# Fitting a nanobody to an AlpA family regulator

A glycine sits in a turn between helices of the target, a bacterial AlpA family transcriptional regulator, with no side chain to shield its backbone. Around it lie valines, leucines, tryptophans and lysines, the surface our nanobody faces. Every structure and outcome here is computed, and none has been checked by experiment.

The target: MYLEENKTKEDYKRDLSNTKVLRMKELPDVVGAKSSTIYTWIREGKFPAPKKMQRISIWDKDVVENWVAEKLAS

The starting nanobody: QVQLQESGGGSVQAGGSLTLSCAASGYTSSIYAMGWFRQAPGKENEGVAAIQVLLDIPTYADSVKGRFTISRDNAKDTVYLRMNSLKPEDTAIYYCASLLSLEGLDPEFDYWGQGTQVTVSS

The predicted pose of the binder on its target:
């Protein structure tokens, strides 16, 4: 019956809860928008710019979560 | 596509407590956030609380902070609003709503429940 179990939504949620930084591949799920939209927002100053770590763009998760909370409150 | 059903409304004395529930059905995997809005007679609809479903990121209107708690049961696609220390000013019709994305910077919630009355008497 159960041949294989991939990472569940709960496992993904737990992994995200344990990290302190996000990369672009996680942002659409957390932010609720496509990556193209998020890049546009960054260019327009409407979303926090990434920190650059040796060619890798990262965002502090707390900063992104606060941004989400602010948008949901408006 | 998404249907929302509120329950738990009613009448209480000032200082009392109520818990509202909102069950989501349909394409619930597409829901980004769920929230509660309220409308008192003669007033505009106002946001009360919302929760982002992936990380359970809550937000609250200033008028309810510390008194209301939003929470979620992922297994049942259900959101709760626990309302403590109720005041007559909290009297309103409370609506559950769901949001599919934040693509707009001023997003409007996409699906709405029918509303449930909360009445707080002095």
């Amino acid at each position: 019956m159960y041949l294989e179990e991939n990472k569940t939504k709960e496992d993904y949620k737990r992994d995200l809860s344990n990290t302190k930084v996000l990369r672009m591949k996680e942002l659409p799920d957390v932010v609720g928008a496509k990556s193209s939209t998020i890049y546009t927002w960054i260019r327009e100053g409407k979303f926090p710019a990434p920190k650059k770590m040796q060619r890798i763009s990262i965002w502090d998760k707390d900063v992104v979560e606060n941004w989400v909370a602010e948008k949901l409150a408006s | 596509q998404v249907q929302l059903q509120e329950s738990g409304g009613g009448s209480v004395q000032a200082g009392g407590s109520l818990t509202l529930s909102c069950a989501a059905s349909g394409y619930t995997s597409s829901i980004y956030a769920m929230g509660w809005f309220r409308q008192a007679p003669g007033k505009e609809n106002e946001g009360v609380a919302a929760i982002q479903v992936l990380l359970d990121i809550p937000t609250y209107a200033d008028s309810v902070k510390g008194r209301f708690t939003i929470s979620r049961d992922n297994a049942k696609d259900t959101v709760y609003l626990r309302m403590n220390s109720l005041k007559p000013e909290d009297t309103a019709i409370y609506y559950c709503a769901s949001l599919l994305s934040l693509e707009g910077l001023d997003p409007e919630f996409d699906y709405w429940g029918q509303g449930t009355q909360v009445t707080v008497s002095s």

Residues are numbered sequentially along each chain, with no antibody scheme. Substitutions are always in the nanobody, and each candidate is compared with the parent sequence, the best design up to that point.

## CDR1 and CDR2 beside the target's valines

With valine in place of Leu55, does the nanobody hold the target any differently? Yes, its predicted hold is far weaker. Leu55, in CDR2, rests against target Leu16 and Val30, whereas the candidate finds no reliable binding position. Valine is also hydrophobic, but may be too short to fill this space.

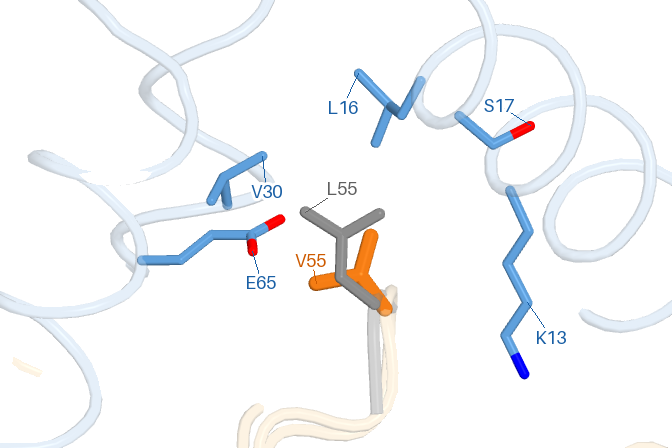
Valine in place of Leu55 near target Leu16 and Val30, with the old side chain gray, the new one orange and target residues blue. Throughout, dashed lines are the polar contacts of just the one model drawn; the text goes by what most predictions agree on, which may be fewer bonds.

Can leucine in place of Tyr32 out-bind the parent sequence? No, it is predicted to fall far short. This CDR1 tyrosine lies over target Val30, Val31 and Gly32 and hydrogen-bonds to the valines' backbone. Leucine touches only Val31, and the nanobody shifts, suggesting that greasiness alone cannot replace a flat ring.

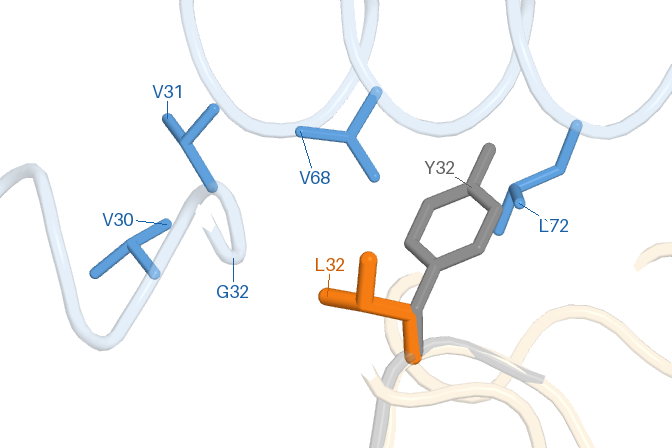
Leucine in place of Tyr32 near target Val30, Val31 and Gly32, with the old binder laid onto the new pose.

Is histidine in place of Tyr32 a favorable change? No, it is strongly unfavorable for predicted binding. No dependable arrangement of the complex emerges. Histidine has a ring and can hydrogen-bond, but is probably too small and polar to cover the target's valines.

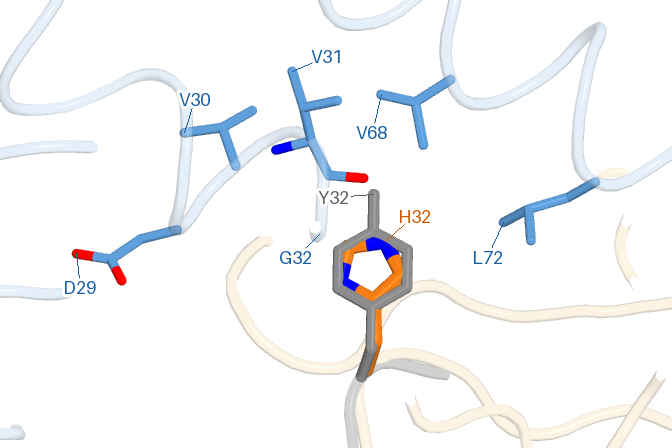
Histidine in place of Tyr32 near target Val30, Val31 and Gly32.

## CDR3 at the glycine turn

Would histidine in place of Ser101, aspartate in place of Glu103 and tryptophan in place of Asp106 disrupt binding? Yes, predicted binding suffers. Glu103 hydrogen-bonds to target Thr37 and the backbone of Lys34; the shorter aspartate keeps the backbone bond but loses Thr37. The histidine and tryptophan only graze the target, and nanobody Leu105 leaves target Trp67. Lost reach is a plausible cause, though the substitutions cannot be separated.

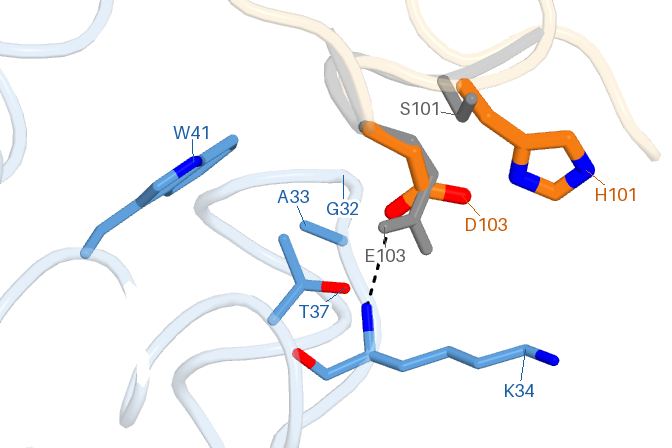
Aspartate in place of Glu103 and histidine in place of Ser101, near target Gly32, Lys34 and Thr37.

Is tryptophan in place of Glu103 an upgrade on the parent sequence? No, it is a large predicted downgrade. The candidate has no convincing placement on the target. A bulky indole presumably cannot reproduce the carboxylate's hydrogen bonds to target Lys34 and Thr37.

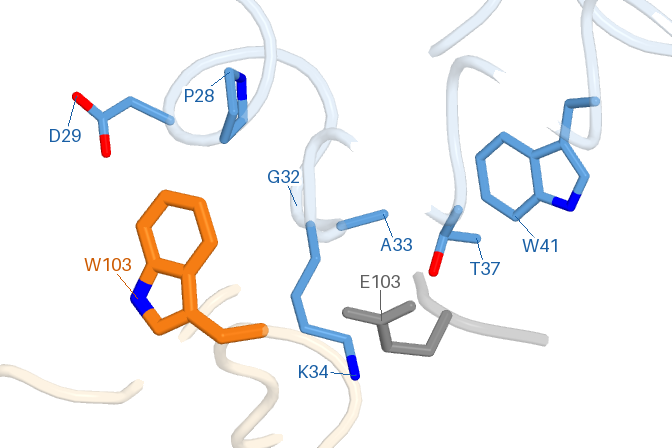
Tryptophan in place of Glu103 near target Lys34 and Thr37, laid onto the earlier design's pose.

Do threonine in place of Tyr32, serine in place of Leu102 and isoleucine in place of Leu105 make a better, worse or equivalent binder? A far worse one, as modelled. In the parent sequence, Leu102 packs against target Lys71 and bonds backbone to backbone with Gly32, while Leu105 meets target Trp41, Lys46, Trp67 and Lys71. The candidate has no trustworthy pose. Losing the tyrosine could be enough, so we learn little about the leucines.

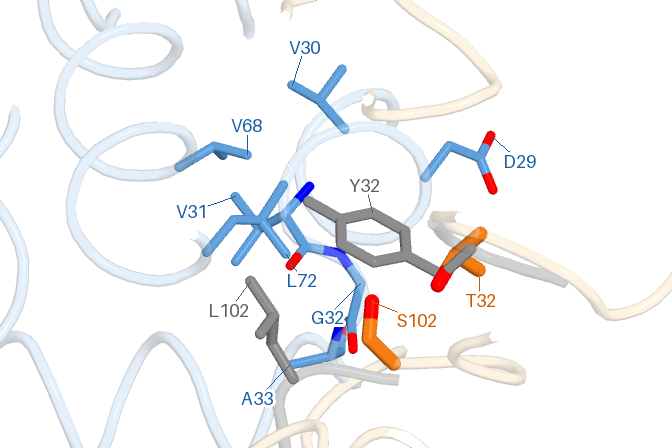
Threonine in place of Tyr32 and serine in place of Leu102 near target Val30, Val31 and Gly32, laid onto the earlier design's pose.

## Along the target's last helix

With threonine in place of Pro58, does the nanobody's hold change? Yes, it is predicted to hold on better. Either residue in this CDR2 position merely brushes target Ala69, and nanobody Gln52 loses its packing against target Val68, so the contacts do not explain the gain. Removing proline may let the backbone settle differently. This candidate becomes the parent sequence.

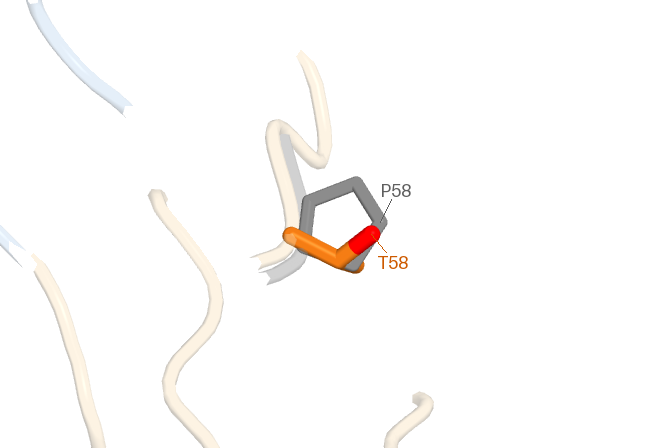
Threonine in place of Pro58, with no target residue close enough to be drawn.

Can histidine in place of Ser29, phenylalanine in place of Tyr32 and valine in place of Ile57 together beat that parent? No, the prediction is roughly a tie, and they are not kept. Phenylalanine gives up the hydrogen bonds but still covers target Val30, Val31 and Gly32, and adds Val68. Valine keeps target Glu65 and Ala69 while losing Val68, and histidine skims target Lys9. The six-membered ring seems to matter more than the hydroxyl, although the other substitutions could mask a cost.

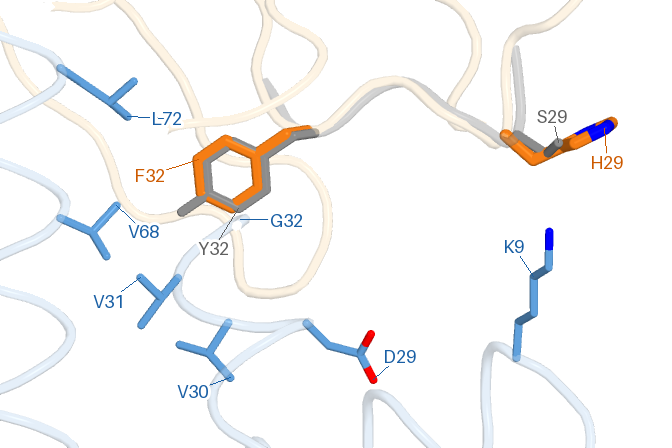
Phenylalanine in place of Tyr32 and histidine in place of Ser29, near target Lys9, Val30, Val31 and Val68.

Is tryptophan in place of Phe109 favorable? Yes, predicted binding improves. This CDR3 phenylalanine makes no lasting contact, but the larger indole reaches target Leu72, and nanobody Thr59 gains target Ala69. Covering more of the hydrophobic leucine is a likely benefit. Trp109 joins Thr58 in the parent sequence.

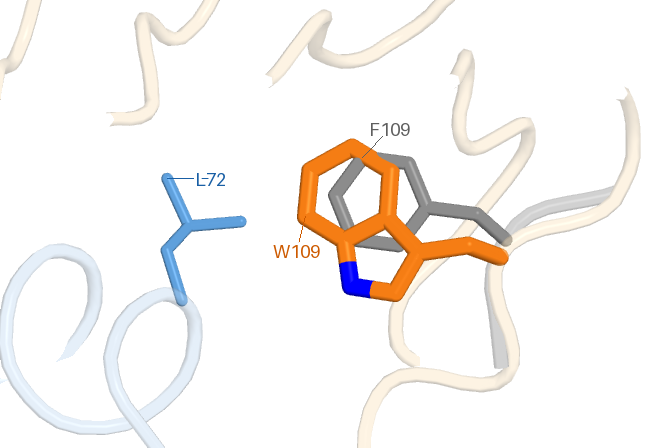
Tryptophan in place of Phe109 beside target Leu72.

Would leucine in place of Gln52, lysine in place of Glu103 and valine in place of Pro107 disrupt binding? Yes, it is expected to weaken. Leucine trades a hydrogen bond to the target's Val30 backbone for packing on Leu72, and valine touches target Lys71 as proline does. Lysine loses all the glutamate's contacts, including target Lys34 and Thr37. That charge reversal is the natural suspect, but it is not isolated, and neighboring contacts also rearrange.

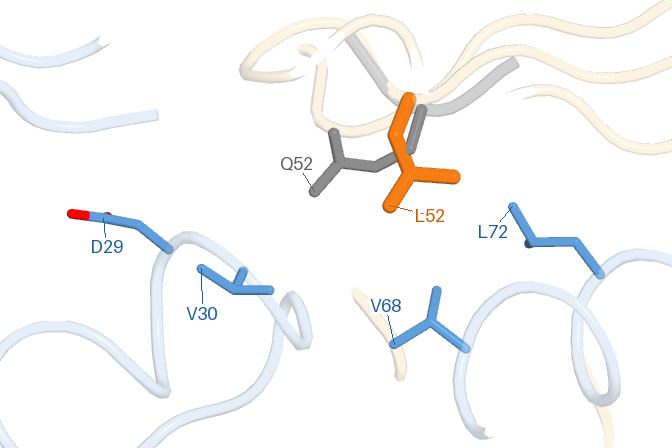
Leucine in place of Gln52 near target Val30, Val68 and Leu72.

## CDR2 near the target's Lys13

Is tyrosine in place of Asp56 an upgrade? No, it is a sideways move in the prediction. Asp56 forms a salt bridge with target Lys13 in the starting design, but has no stable contact in the current parent sequence. Tyrosine finds none either, so its ring apparently has nothing to cover. Aspartate stays.

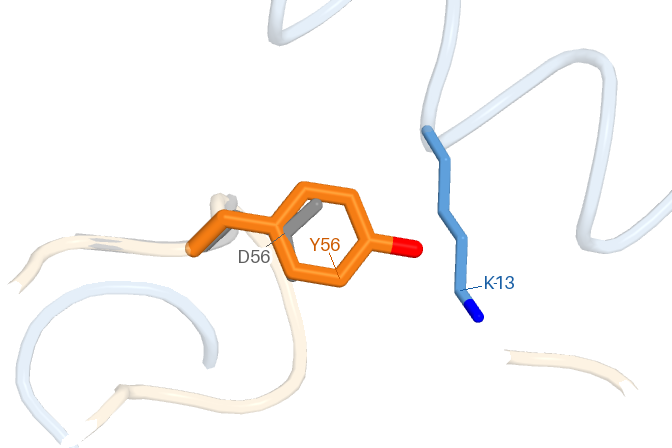
Tyrosine in place of Asp56 near target Lys13.

Does isoleucine in place of Leu55 make a better, worse or equivalent binder? An equivalent one, as computed, so leucine stays. Isoleucine keeps target Leu16 and exchanges Val30 for Glu65. It branches like valine but is as large as leucine, which suggests that valine's problem is size.

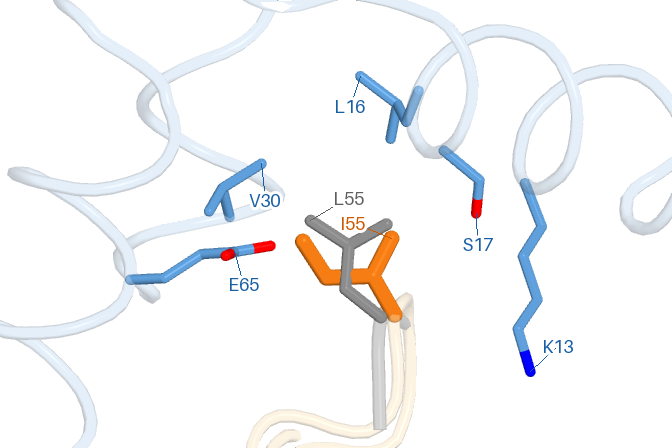
Isoleucine in place of Leu55 near target Leu16, Val30 and Glu65.

With arginine in place of Asp56, is the hold any different? Not really; it is predicted to be much as before, and the parent sequence stands. Neither side chain engages the target steadily. Framework Arg72 of the nanobody no longer sits near the like-charged target Lys13, but this brings no clear gain.

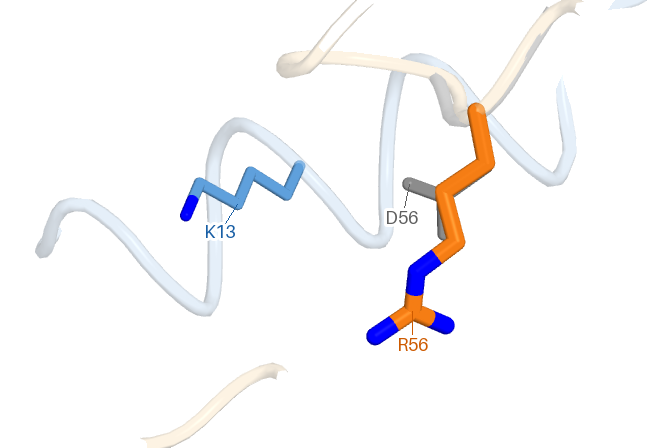
Arginine in place of Asp56 near target Lys13.

## CDR3 and CDR2 across the site

Can threonine in place of Gln52, glycine in place of Leu105 and leucine in place of Asp106 out-bind the parent sequence? Yes, they are predicted to, and all are carried forward. Threonine loses the bond to the target's Val30 backbone, glycine gives up packing on target Trp41, Lys46 and Trp67, and leucine, like aspartate, only brushes target Ser74. Meanwhile nanobody Ala50 and Pro107 settle against target Leu72, which nanobody Ala33 leaves. Smaller side chains may allow a closer fit around that leucine, but no single substitution can take the credit.

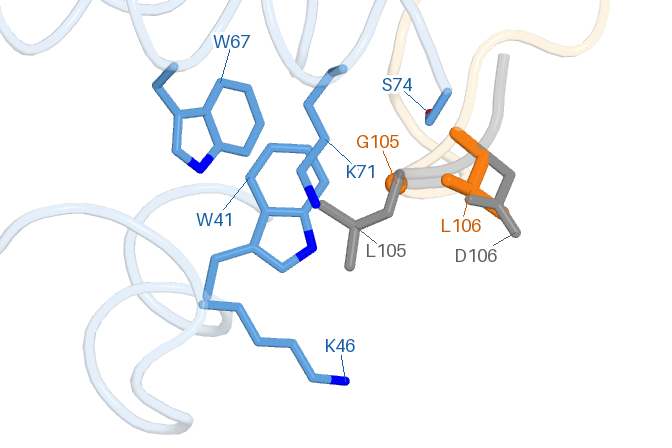
Glycine in place of Leu105 and leucine in place of Asp106, near target Trp41, Trp67, Lys71 and Ser74.

Is aspartate in place of Trp109 favorable? No, predicted binding drops sharply. Tryptophan packs against target Leu72, while the candidate has no credible docked position. Since phenylalanine manages here without steady contact, a small charged residue may also upset the nanobody's own packing.

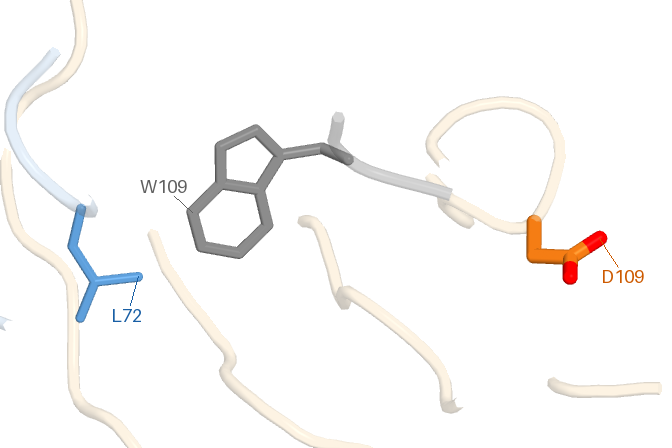
Aspartate in place of Trp109 near target Leu72, laid onto the earlier design's pose.

Would aspartate in place of Val53, glutamine in place of Asp56 and alanine in place of Ser101 disrupt binding? Yes, modelled binding is weaker. Asp53 gains a salt bridge to target Lys9, while glutamine loses the one to target Lys13 that Asp56 makes again in this parent. Alanine, like serine, grazes target Gly32. Given how tolerant position 56 has been, charging the hydrophobic position 53 may be the cost, though this is untested alone.

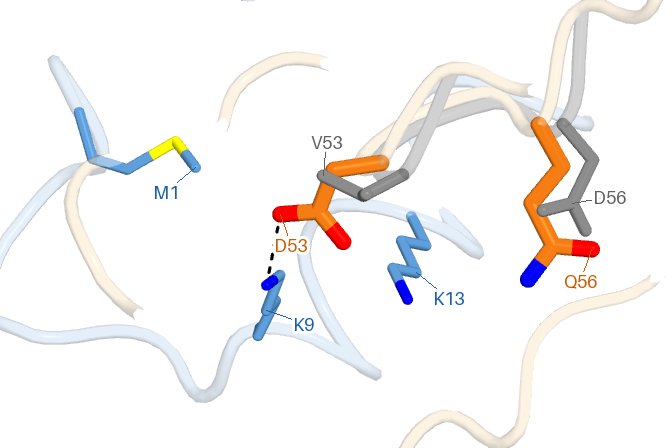
Aspartate in place of Val53 and glutamine in place of Asp56, near target Lys9 and Lys13.

Are glycine in place of Asp56, serine in place of Gly104 and threonine in place of Leu106 an upgrade? No, predicted binding is about level, and they are set aside. None of the new residues contacts the target consistently. The salt bridge to target Lys13 disappears, as does the nearby like charge of nanobody Arg72, so the bridge may be dispensable or its loss offset.

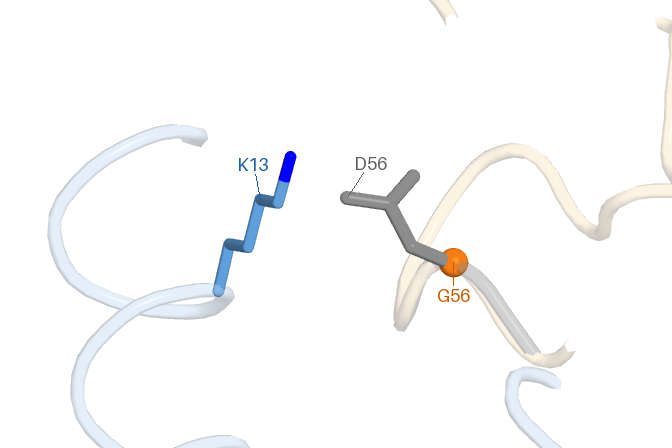
Glycine in place of Asp56 near target Lys13.

In this parent sequence, does tryptophan in place of Glu103 make a better, worse or equivalent binder? A worse one, by prediction. This time the complex has a pose, but the indole only skims target Gly32, Ala33, Thr37 and Trp41. The hydrogen bonds to target Lys34 and Thr37 vanish, and nanobody Leu54 leaves target Lys13. Bulk again appears a poor replacement for polar bonds.

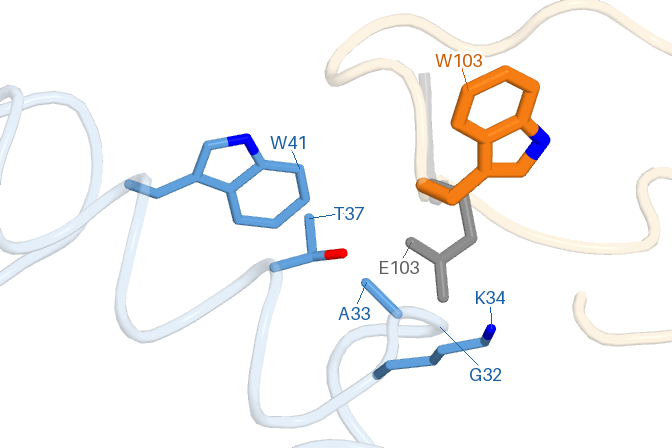
Tryptophan in place of Glu103 near target Ala33, Lys34, Thr37 and Trp41.

## What the target wants

The best design carries Thr52, Thr58, Gly105, Leu106 and Trp109. Its modelled interface is confident, and it is predicted to bind far better than the start.

Its sequence: QVQLQESGGGSVQAGGSLTLSCAASGYTSSIYAMGWFRQAPGKENEGVAAITVLLDITTYADSVKGRFTISRDNAKDTVYLRMNSLKPEDTAIYYCASLLSLEGGLPEWDYWGQGTQVTVSS

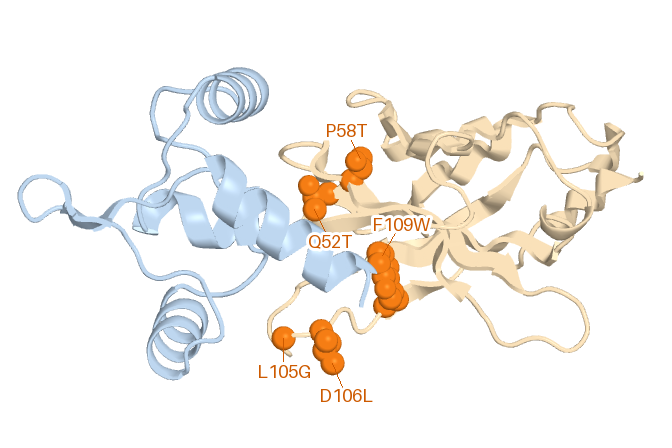
The whole final complex, with the target pale blue, the binder pale orange and side chains that differ from the start as orange spheres.

The predictions favor a six-membered aromatic ring at nanobody position 32, over target Val30, Val31 and Gly32, and a leucine-sized hydrophobic residue at 55, against target Leu16. They favor glutamate at 103, bonded to target Thr37 and the Lys34 backbone, and tryptophan at 109, joining nanobody Ala50, Thr59 and Pro107 around target Leu72. Nanobody Leu54, Ile57 and Leu102 also carry the interface, though none is varied alone.

Threonine is preferred to proline at 58, position 56 is permissive, and the small residues at 52 and 105 are supported only in combination with Leu106. The predictions argue against leucine or histidine at 32, valine at 55, tryptophan at 103 and aspartate at 109, and give no reason to keep a candidate merely because it adds a salt bridge.